# Tuning a minibinder against bacterial dihydrofolate reductase

The target was a bacterial dihydrofolate reductase, the enzyme that reduces dihydrofolate to tetrahydrofolate. The site was a cleft lined with hydrophobic side chains and bordered by charged residues and glycine-containing loops.

Target sequence: MSELPSKPISLIVAMGTGRVIGNQGEIPWRLPADLAHFKKTTMGQPIVMGRKTWESIGRPLPGRRNIVLSRSEMSAEGVECFTSVDEVLESCSADEGEIFVIGGGEIYSLFLSLAQKVHLTEVEGDFQGDAFFPELPAGEWKEVSRVTRPADAKNPHICHFLLLERC

Starting binder, with 75 residues and three helices: SDPEIDPDMPIPEIEENFQIQVMLLTQGYTSPEIVELRAKKNAKMKELLADPNVTKEQIYALMNAFTREFRRIAQ

Predicted structure:
């Protein structure tokens, strides 16, 4: 049984009430504060995603190593592709700082047991969706910071930027 | 309603923000319609970004068309 990695593996996620991460138009398209938070938090660090998430963005996010985990072999310009969690971890063994898991739901589940941190944006609102962030087991995670941003004309939902750490 | 064009934000930043928005919005959707919609968006965006005469209006038009069609499919 291996020790937890020495550098933090972090999940980063924005979700609505009830852990919704796939939203049928209810999470505002124009939520610049969360976009800015995502960019600032992940810039310069490896980001890890599944094939479906890669296909949704269509080209690498700049300024970051873009790592795709897929059970099927794949290749794409500007990304590093692996077929197992262990290969991903090995590829990042020399990196300083955090490794950010950016989704989707299957990828979050694969990395949850290894993660030390969750950078969580809670978007207040009553959203419907059909994809969800995995439930964090009670007693295993503690909220270590919270910054609440009030709604305004450009960001019409109250956002809570949480940092959760594994107990 | 459709977002107003930000006159001060450069096109590369507008496009990166759109990539992240699409990632967040469509995370977890696997339907063939959503997969096809994303592929069309990616192809058209690549074409627009390769055009040295591209305008912000063209970029926003693509963003808005994607959003409307995604909402229709996701209902």
């Amino acid at each position: 049984m291996s020790e937890l990695p020495s550098k933090p593996i972090s999940l980063i996620v924005a979700m609505g009430t009830g852990r919704v991460i796939g939203n049928q138009g209810e999470i505002p398209w124009r939520l610049p504060a969360d976009l800015a938070h995502f960019k600032k938090t992940t810039m310069g660090q490896p980001i890890v995603m599944g094939r479906k998430t890669w296909e949704s963005i269509g080209r690498p996010l700049p300024g970051r190593r873009n790592i795709v985990l897929s059970r099927s072999e794949m290749s794409a310009e500007g990304v590093e592709c692996f077929t197992s969690v262990d290969e991903v971890l090995e590829s990042c063994s020399a990196d300083e700082g955090e490794i950010f898991v950016i989704g989707g739901g299957e990828i979050y589940s694969l990395f949850l047991s290894l993660a030390q941190k969750v950078h969580l944006t809670e978007v207040e609102g009553d959203f419907q969706g059909d994809a969800f962030f995995p439930e964090l087991p009670a007693g295993e995670w503690k909220e270590v910071s919270r910054v609440t941003r009030p709604a305004d004309a450009k960001n019409p939902h109250i956002c809570h930027f949480l940092l959760l750490e594994r107990c | 309603s459709d977002p107003e064009i930000d006159p001060d934000m450069p096109i590369p930043e507008i496009e990166e923000n759109f990539q992240i928005q699409v990632m967040l919005l469509t995370q977890g959707y696997t339907s063939p319609e959503i997969v096809e919609l994303r592929a069309k968006k990616n192809a058209k965006m690549k074409e627009l970004l390769a055009d040295p005469n591209v305008t912000k209006e063209q970029i926003y038009a693509l963003m808005n068309a994607f959003t409307r069609e995604f909402r229709r499919i996701a209902q």

All structures and outcomes here were computed, and none was confirmed by experiment. Each mutant was built on the current lead, initially the starting binder, and compared with it. Residues belong to the binder unless assigned to the target.

## 1. Gln19Phe and Arg71Tyr

Gln19Phe with Arg71Tyr made the modelled interaction far weaker. Gln19, in the first helix, had rested against target Ile57 and Leu61, while Arg71, in the third, only grazed target Gly25. The mutant could not be placed reliably, leaving the cause unresolved.

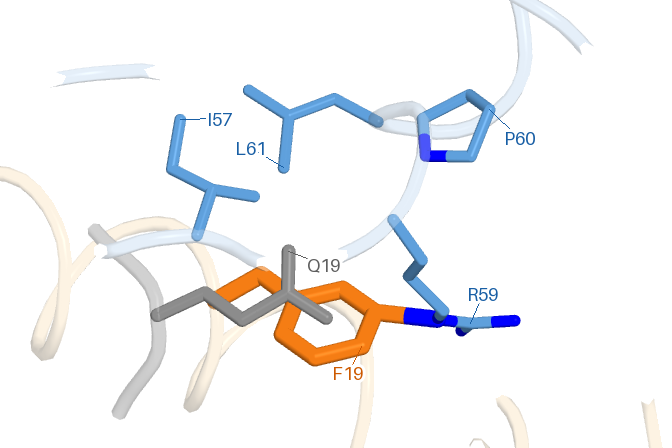
Gln19Phe, with the old side chain gray, the new one orange, and target Ile57, Arg59, Pro60 and Leu61 blue. Dashes in these pictures mark polar contacts in a single prediction; the text goes by what most predictions agree on, which may be fewer bonds.

## 2. Val35Glu

Val35Glu left the modelled interaction essentially unchanged and was not kept. This second-helix valine had no consistent partner, and glutamate only brushed target Lys52, despite their complementary charges.

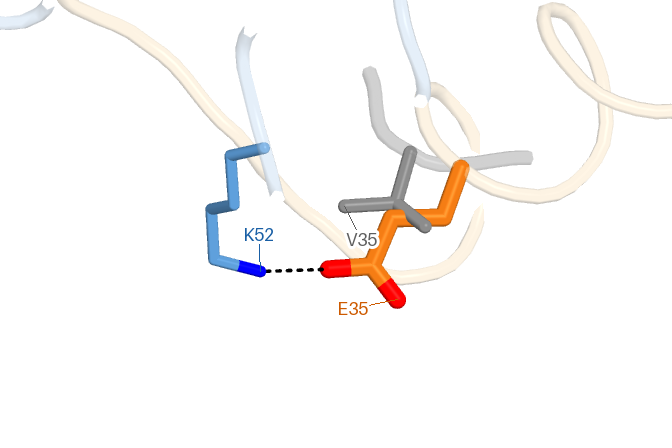
Val35Glu beside target Lys52.

## 3. Tyr29Arg and Met63Leu

The modelled interaction weakened sharply with Tyr29Arg and Met63Leu. Loop residue Tyr29 had lain against target Gln24 and hydrogen-bonded to its backbone, whereas Met63 scarcely reached target Trp29. Losing the aromatic ring seemed the likelier cause, but no dependable complex emerged.

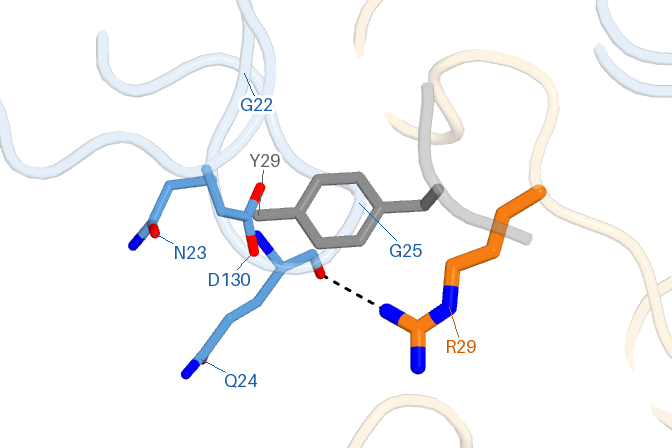
Tyr29Arg with target Gly22 through Gly25 and Asp130.

## 4. Glu16Asn and Arg71Gln

Combining Glu16Asn and Arg71Gln gave a much weaker modelled interaction. Glu16, in the first helix, had touched target Pro62 and formed a salt bridge with target Arg64. Asparagine lacks the charge for that bridge, although the mutant's uncertain placement prevented a firm explanation.

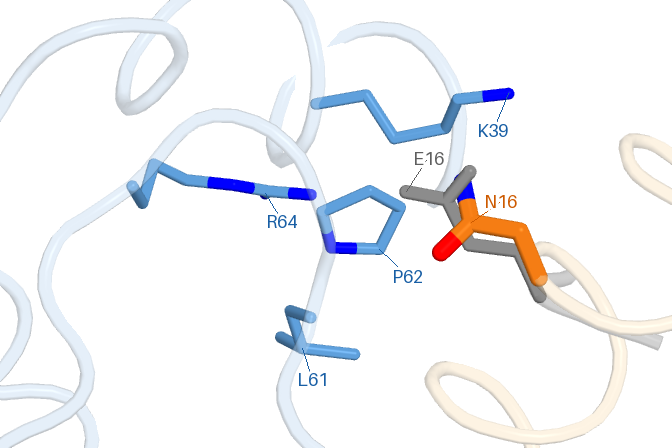
Glu16Asn near target Pro62 and Arg64.

## 5. Glu16Phe and Phe66Trp

With Glu16Phe and Phe66Trp, the modelled interaction became far weaker. No reliable binding arrangement was predicted. Phenylalanine could not keep the salt bridge to target Arg64, while enlarging Phe66, which had no regular target contact, might have disturbed the binder's own packing.

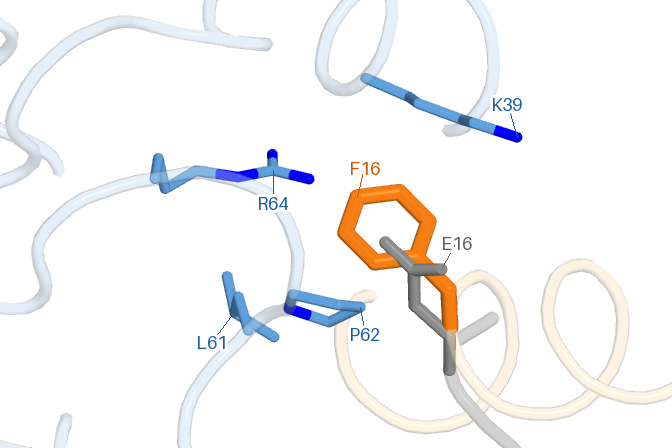
Glu16Phe near target Lys39, Pro62 and Arg64.

## 6. Val22Trp and Leu25Tyr

Val22Trp and Leu25Tyr made little difference to the modelled interaction, and the lead stood. Leu25 had skimmed the target loop around Asn23. Tyr25 made a backbone hydrogen bond there, met target Pro28 and Leu31, and hydrogen-bonded to target Asp34. Trp22, however, loosened valine's contact with target Ser56, so the effects may have cancelled.

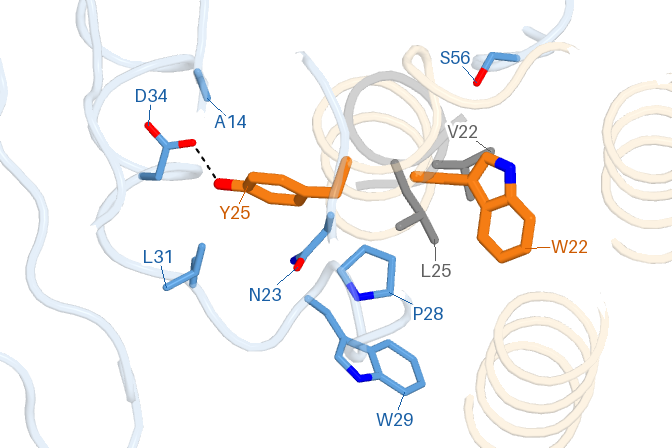
Leu25Tyr and Val22Trp with target Asn23, Pro28, Asp34 and Ser56.

## 7. Tyr29Trp and Arg38Gln

Tyr29Trp with Arg38Gln made the modelled interaction far stronger, and this mutant became the current lead. Position 29 shifted from target Gln24 to Asn23, second-helix Gln38 kept arginine's contact with target Ser56, and Gln19 gained a hydrogen bond to the target backbone at Arg59. Removing a positive charge near target Lys52 may have helped, but the contacts hardly explained so large a gain.

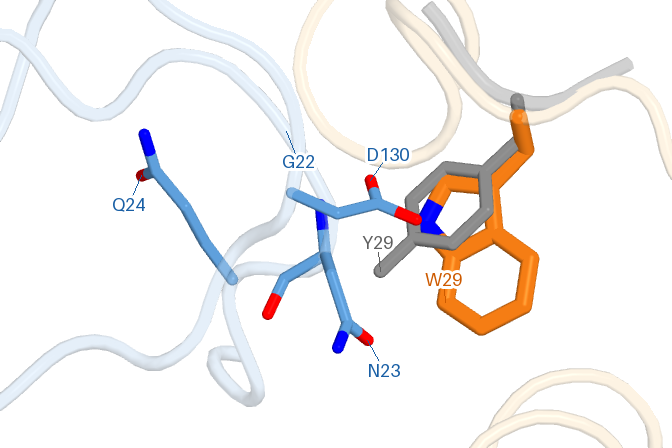
Tyr29Trp beside target Asn23 and Gln24.

## 8. Pro3Tyr, Leu24Arg and Gln38Tyr

Pro3Tyr, Leu24Arg and Gln38Tyr together strengthened the modelled interaction and were carried forward. Where Leu24 had made only glancing contact, arginine reached from the first helix to target Ala14 and formed a salt bridge with target Asp34. Tyr3 found target Arg30, which proline had not, and Tyr38 extended its predecessor's contact with target Ser56 to Glu55. Pairing with an acid in the cleft was chemically sensible, but its contribution was not isolated.

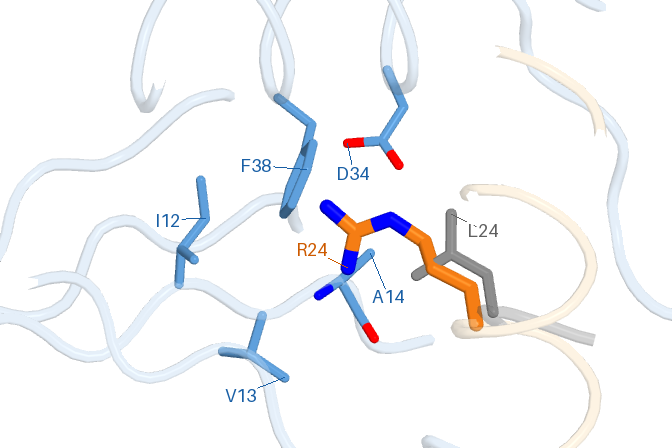
Leu24Arg with target Ala14, Asp34 and Phe38.

## 9. Gln19Trp and Leu49Glu

A weaker modelled interaction followed Gln19Trp and Leu49Glu. Trp19 stayed against target Ile57 but exchanged target Leu61 for Arg59, and Glu49 replaced leucine's packing against that arginine with a salt bridge. Both mutants with an aromatic residue at 19 had lost ground, suggesting limited room, though neither changed it alone.

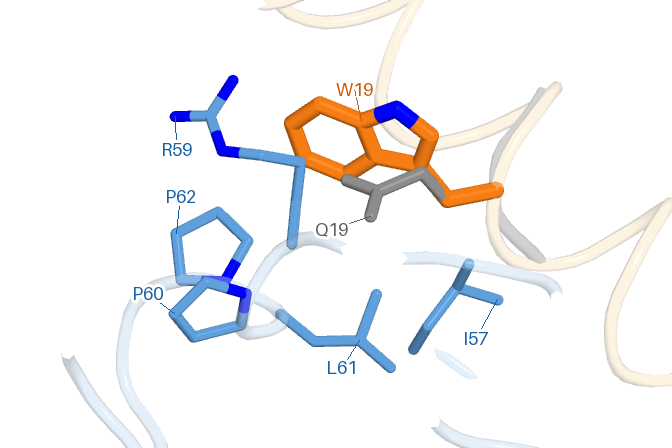
Gln19Trp among target Ile57, Arg59 and Leu61.

## 10. Asn17Trp

Asn17Trp weakened the modelled interaction. Tryptophan preserved this first-helix contact with target Leu35 but lost the hydrogen bond to target Lys39, and Ile20 slipped away from target Lys39 and Leu61. New contacts elsewhere apparently did not compensate for losing a small polar side chain here.

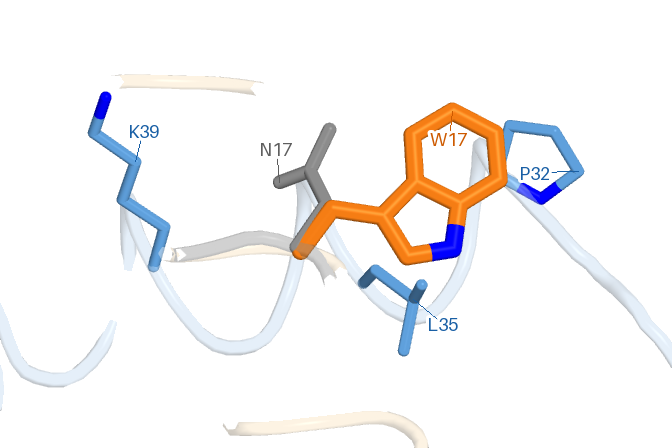
Asn17Trp beside target Leu35 and Lys39.

## 11. Glu16Phe

The modelled interaction held steady with Glu16Phe alone, which was not retained. The ring lay against target Lys39, Leu61, Pro62 and Arg64, perhaps making up in packing for the lost salt bridge. This cast suspicion on Phe66Trp in mutant 5, although the lead had since changed.

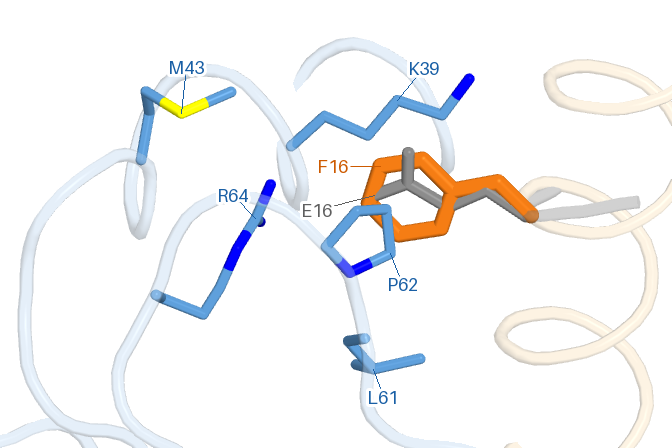
Glu16Phe among target Lys39, Leu61, Pro62 and Arg64.

## 12. Trp29Tyr and Lys56Leu

Trp29Tyr with Lys56Leu left the modelled interaction about the same, so the lead remained. Tyrosine still touched target Gln24 but lacked the hydrogen bond tryptophan made to it in this lead. Position 56, in the third helix, had no lasting target contact with either side chain.

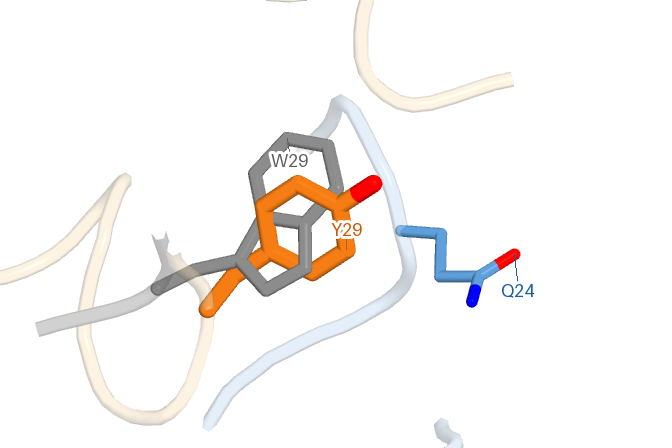
Trp29Tyr beside target Gln24.

## 13. Thr26Ala and Val35Glu

The modelled interaction grew stronger with Thr26Ala and Val35Glu, and both entered the lead. Alanine, like threonine, merely grazed target Ser56, Glu35 brushed target Lys52, and Gln19 regained its hydrogen bond to the target Arg59 backbone, lost in mutant 8. Val35Glu had been neutral in an earlier background, hinting that the smaller residue at 26 mattered, but the direct contacts explained little.

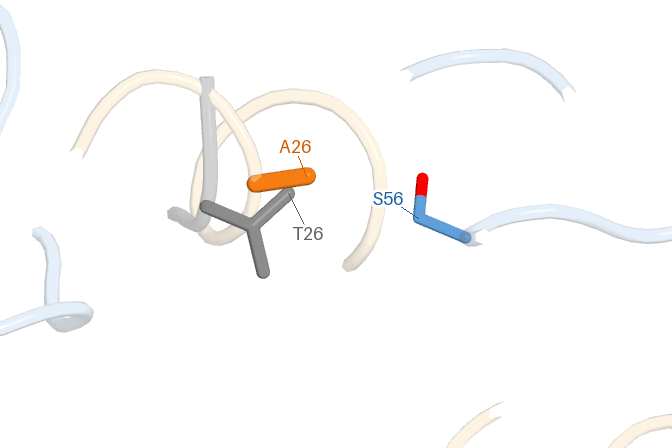
Thr26Ala beside target Ser56.

## 14. Tyr3Arg and Glu16Asp

Tyr3Arg and Glu16Asp greatly weakened the modelled interaction. Arg3 put a positive charge against target Arg30, where tyrosine had packed without repulsion. The shorter Asp16 kept the bridge to target Arg64 but lost target Lys39, and Gln27 lost its hydrogen bond to the target Ile102 backbone. Repulsion and reduced reach could both have contributed.

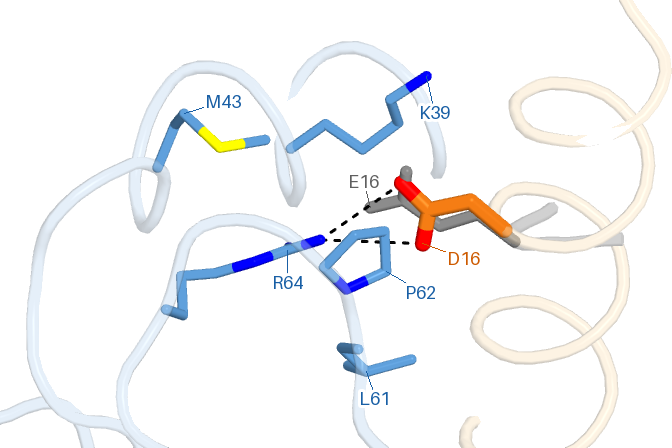
Glu16Asp with target Lys39, Pro62 and Arg64.

## 15. Trp29Tyr

On its own, Trp29Tyr strengthened the modelled interaction and gave a new lead. Tryptophan had leaned on target Gln24 and Asp130. Tyrosine settled against target Gly22 and Gly25, hydrogen-bonding to target Asp130 and the target backbone from Asn23 to Gly25. The slimmer ring and its hydroxyl seemed to suit this loop, but mutant 12 suggested that the advantage depended on the surrounding sequence.

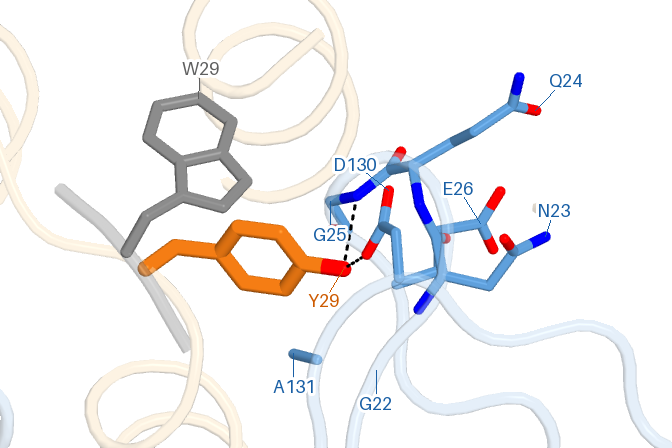
Trp29Tyr with target Gly22 through Glu26 and Asp130.

## 16. Asn42Gln and Phe70Trp

Asn42Gln with Phe70Trp produced a far weaker modelled interaction. The longer Gln42 still touched target Gly58 but lost asparagine's hydrogen bond to the target Glu55 backbone, and Gln19 also lost its bonds to the target backbone. Trp70 added a hydrogen bond to the existing contact with target Gly25, apparently too little to offset these losses.

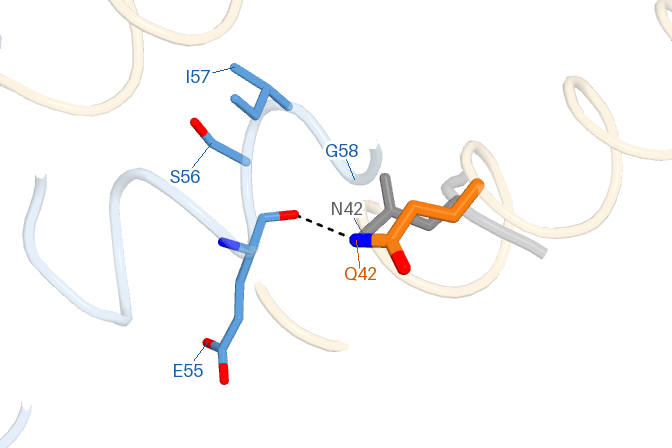
Asn42Gln alongside target Glu55 through Gly58.

## 17. Pro10Ser and Glu15Val

After Pro10Ser and Glu15Val, the modelled interaction was much as before, and neither was kept. Loop position 10 remained without a steady partner. Val15 gave up the salt bridge to target Arg59, and Glu13 lost its own to target Lys39, suggesting that these pairs contributed little.

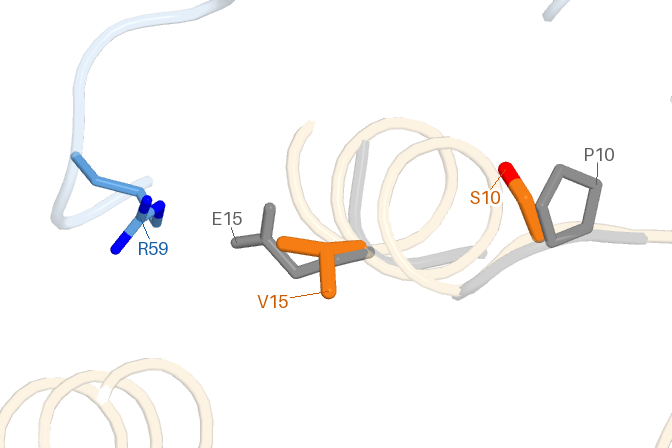
Glu15Val and Pro10Ser with target Arg59.

## 18. Thr30Tyr and Tyr38Arg

Thr30Tyr and Tyr38Arg left the modelled interaction much weaker. Tyr30 pressed against target Lys52, which threonine had only skimmed, but Arg38 lost tyrosine's contact with target Glu55, and Val22 left target Ser56. Together with mutant 7, this suggested that arginine suited position 38 poorly, though it was never tested alone.

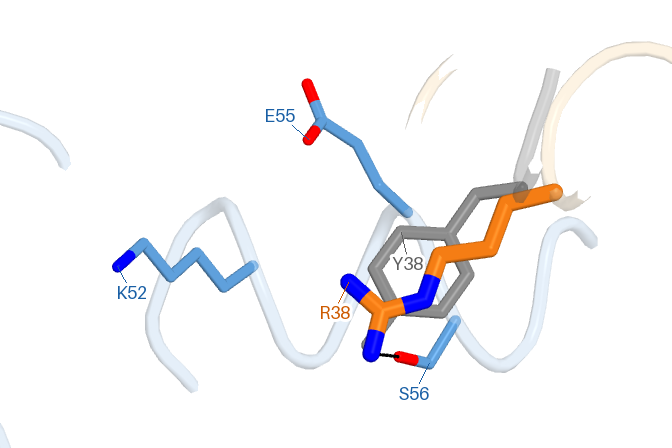
Tyr38Arg near target Lys52, Glu55 and Ser56.

## The final design and what the predictions favor

Mutant 15 was the best overall, with a confidently predicted interface and a far stronger modelled interaction than the start. It carried Pro3Tyr, Leu24Arg, Thr26Ala, Val35Glu and Arg38Tyr, with position 29 back at tyrosine.

Final sequence: SDYEIDPDMPIPEIEENFQIQVMRLAQGYTSPEIEELYAKKNAKMKELLADPNVTKEQIYALMNAFTREFRRIAQ

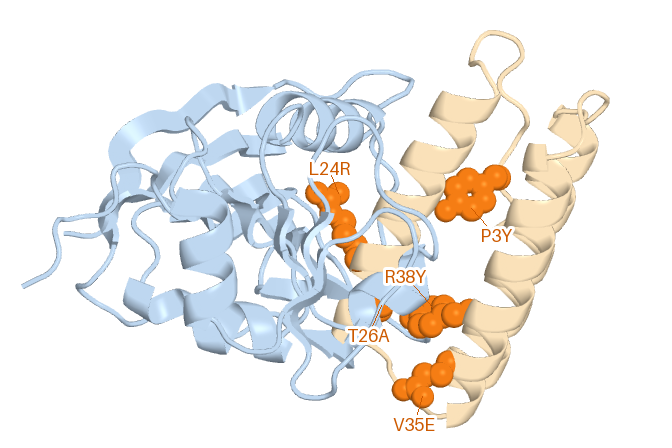
The final complex, with the target pale blue, the binder pale orange and side chains that differ from the start as orange spheres.

The predictions favor a first helix that meets the hydrophobic cleft around target Phe38 with Ile20 and Met23, neither of which was varied. Around them, they favor polar side chains with specific partners: Arg24 for target Asp34, Asn17 for target Lys39, and Gln19, Gln27 and Asn42 for the target backbone. Position 29 appears to want an aromatic ring, with tyrosine preferred in the final setting. Tyr3, Tyr38, a small Ala26 and Glu35, which ultimately paired with target Lys52, were favored as parts of combinations. Position 16 accepted glutamate or phenylalanine, and the charge at 15 seemed dispensable.

The predictions argue against tryptophan at 17. On the less certain evidence of paired substitutions, they also discourage aromatics at 19, shorter side chains at 16, a longer one at 42, tryptophan at 66 or 70, and arginine at 3, 29 or 38.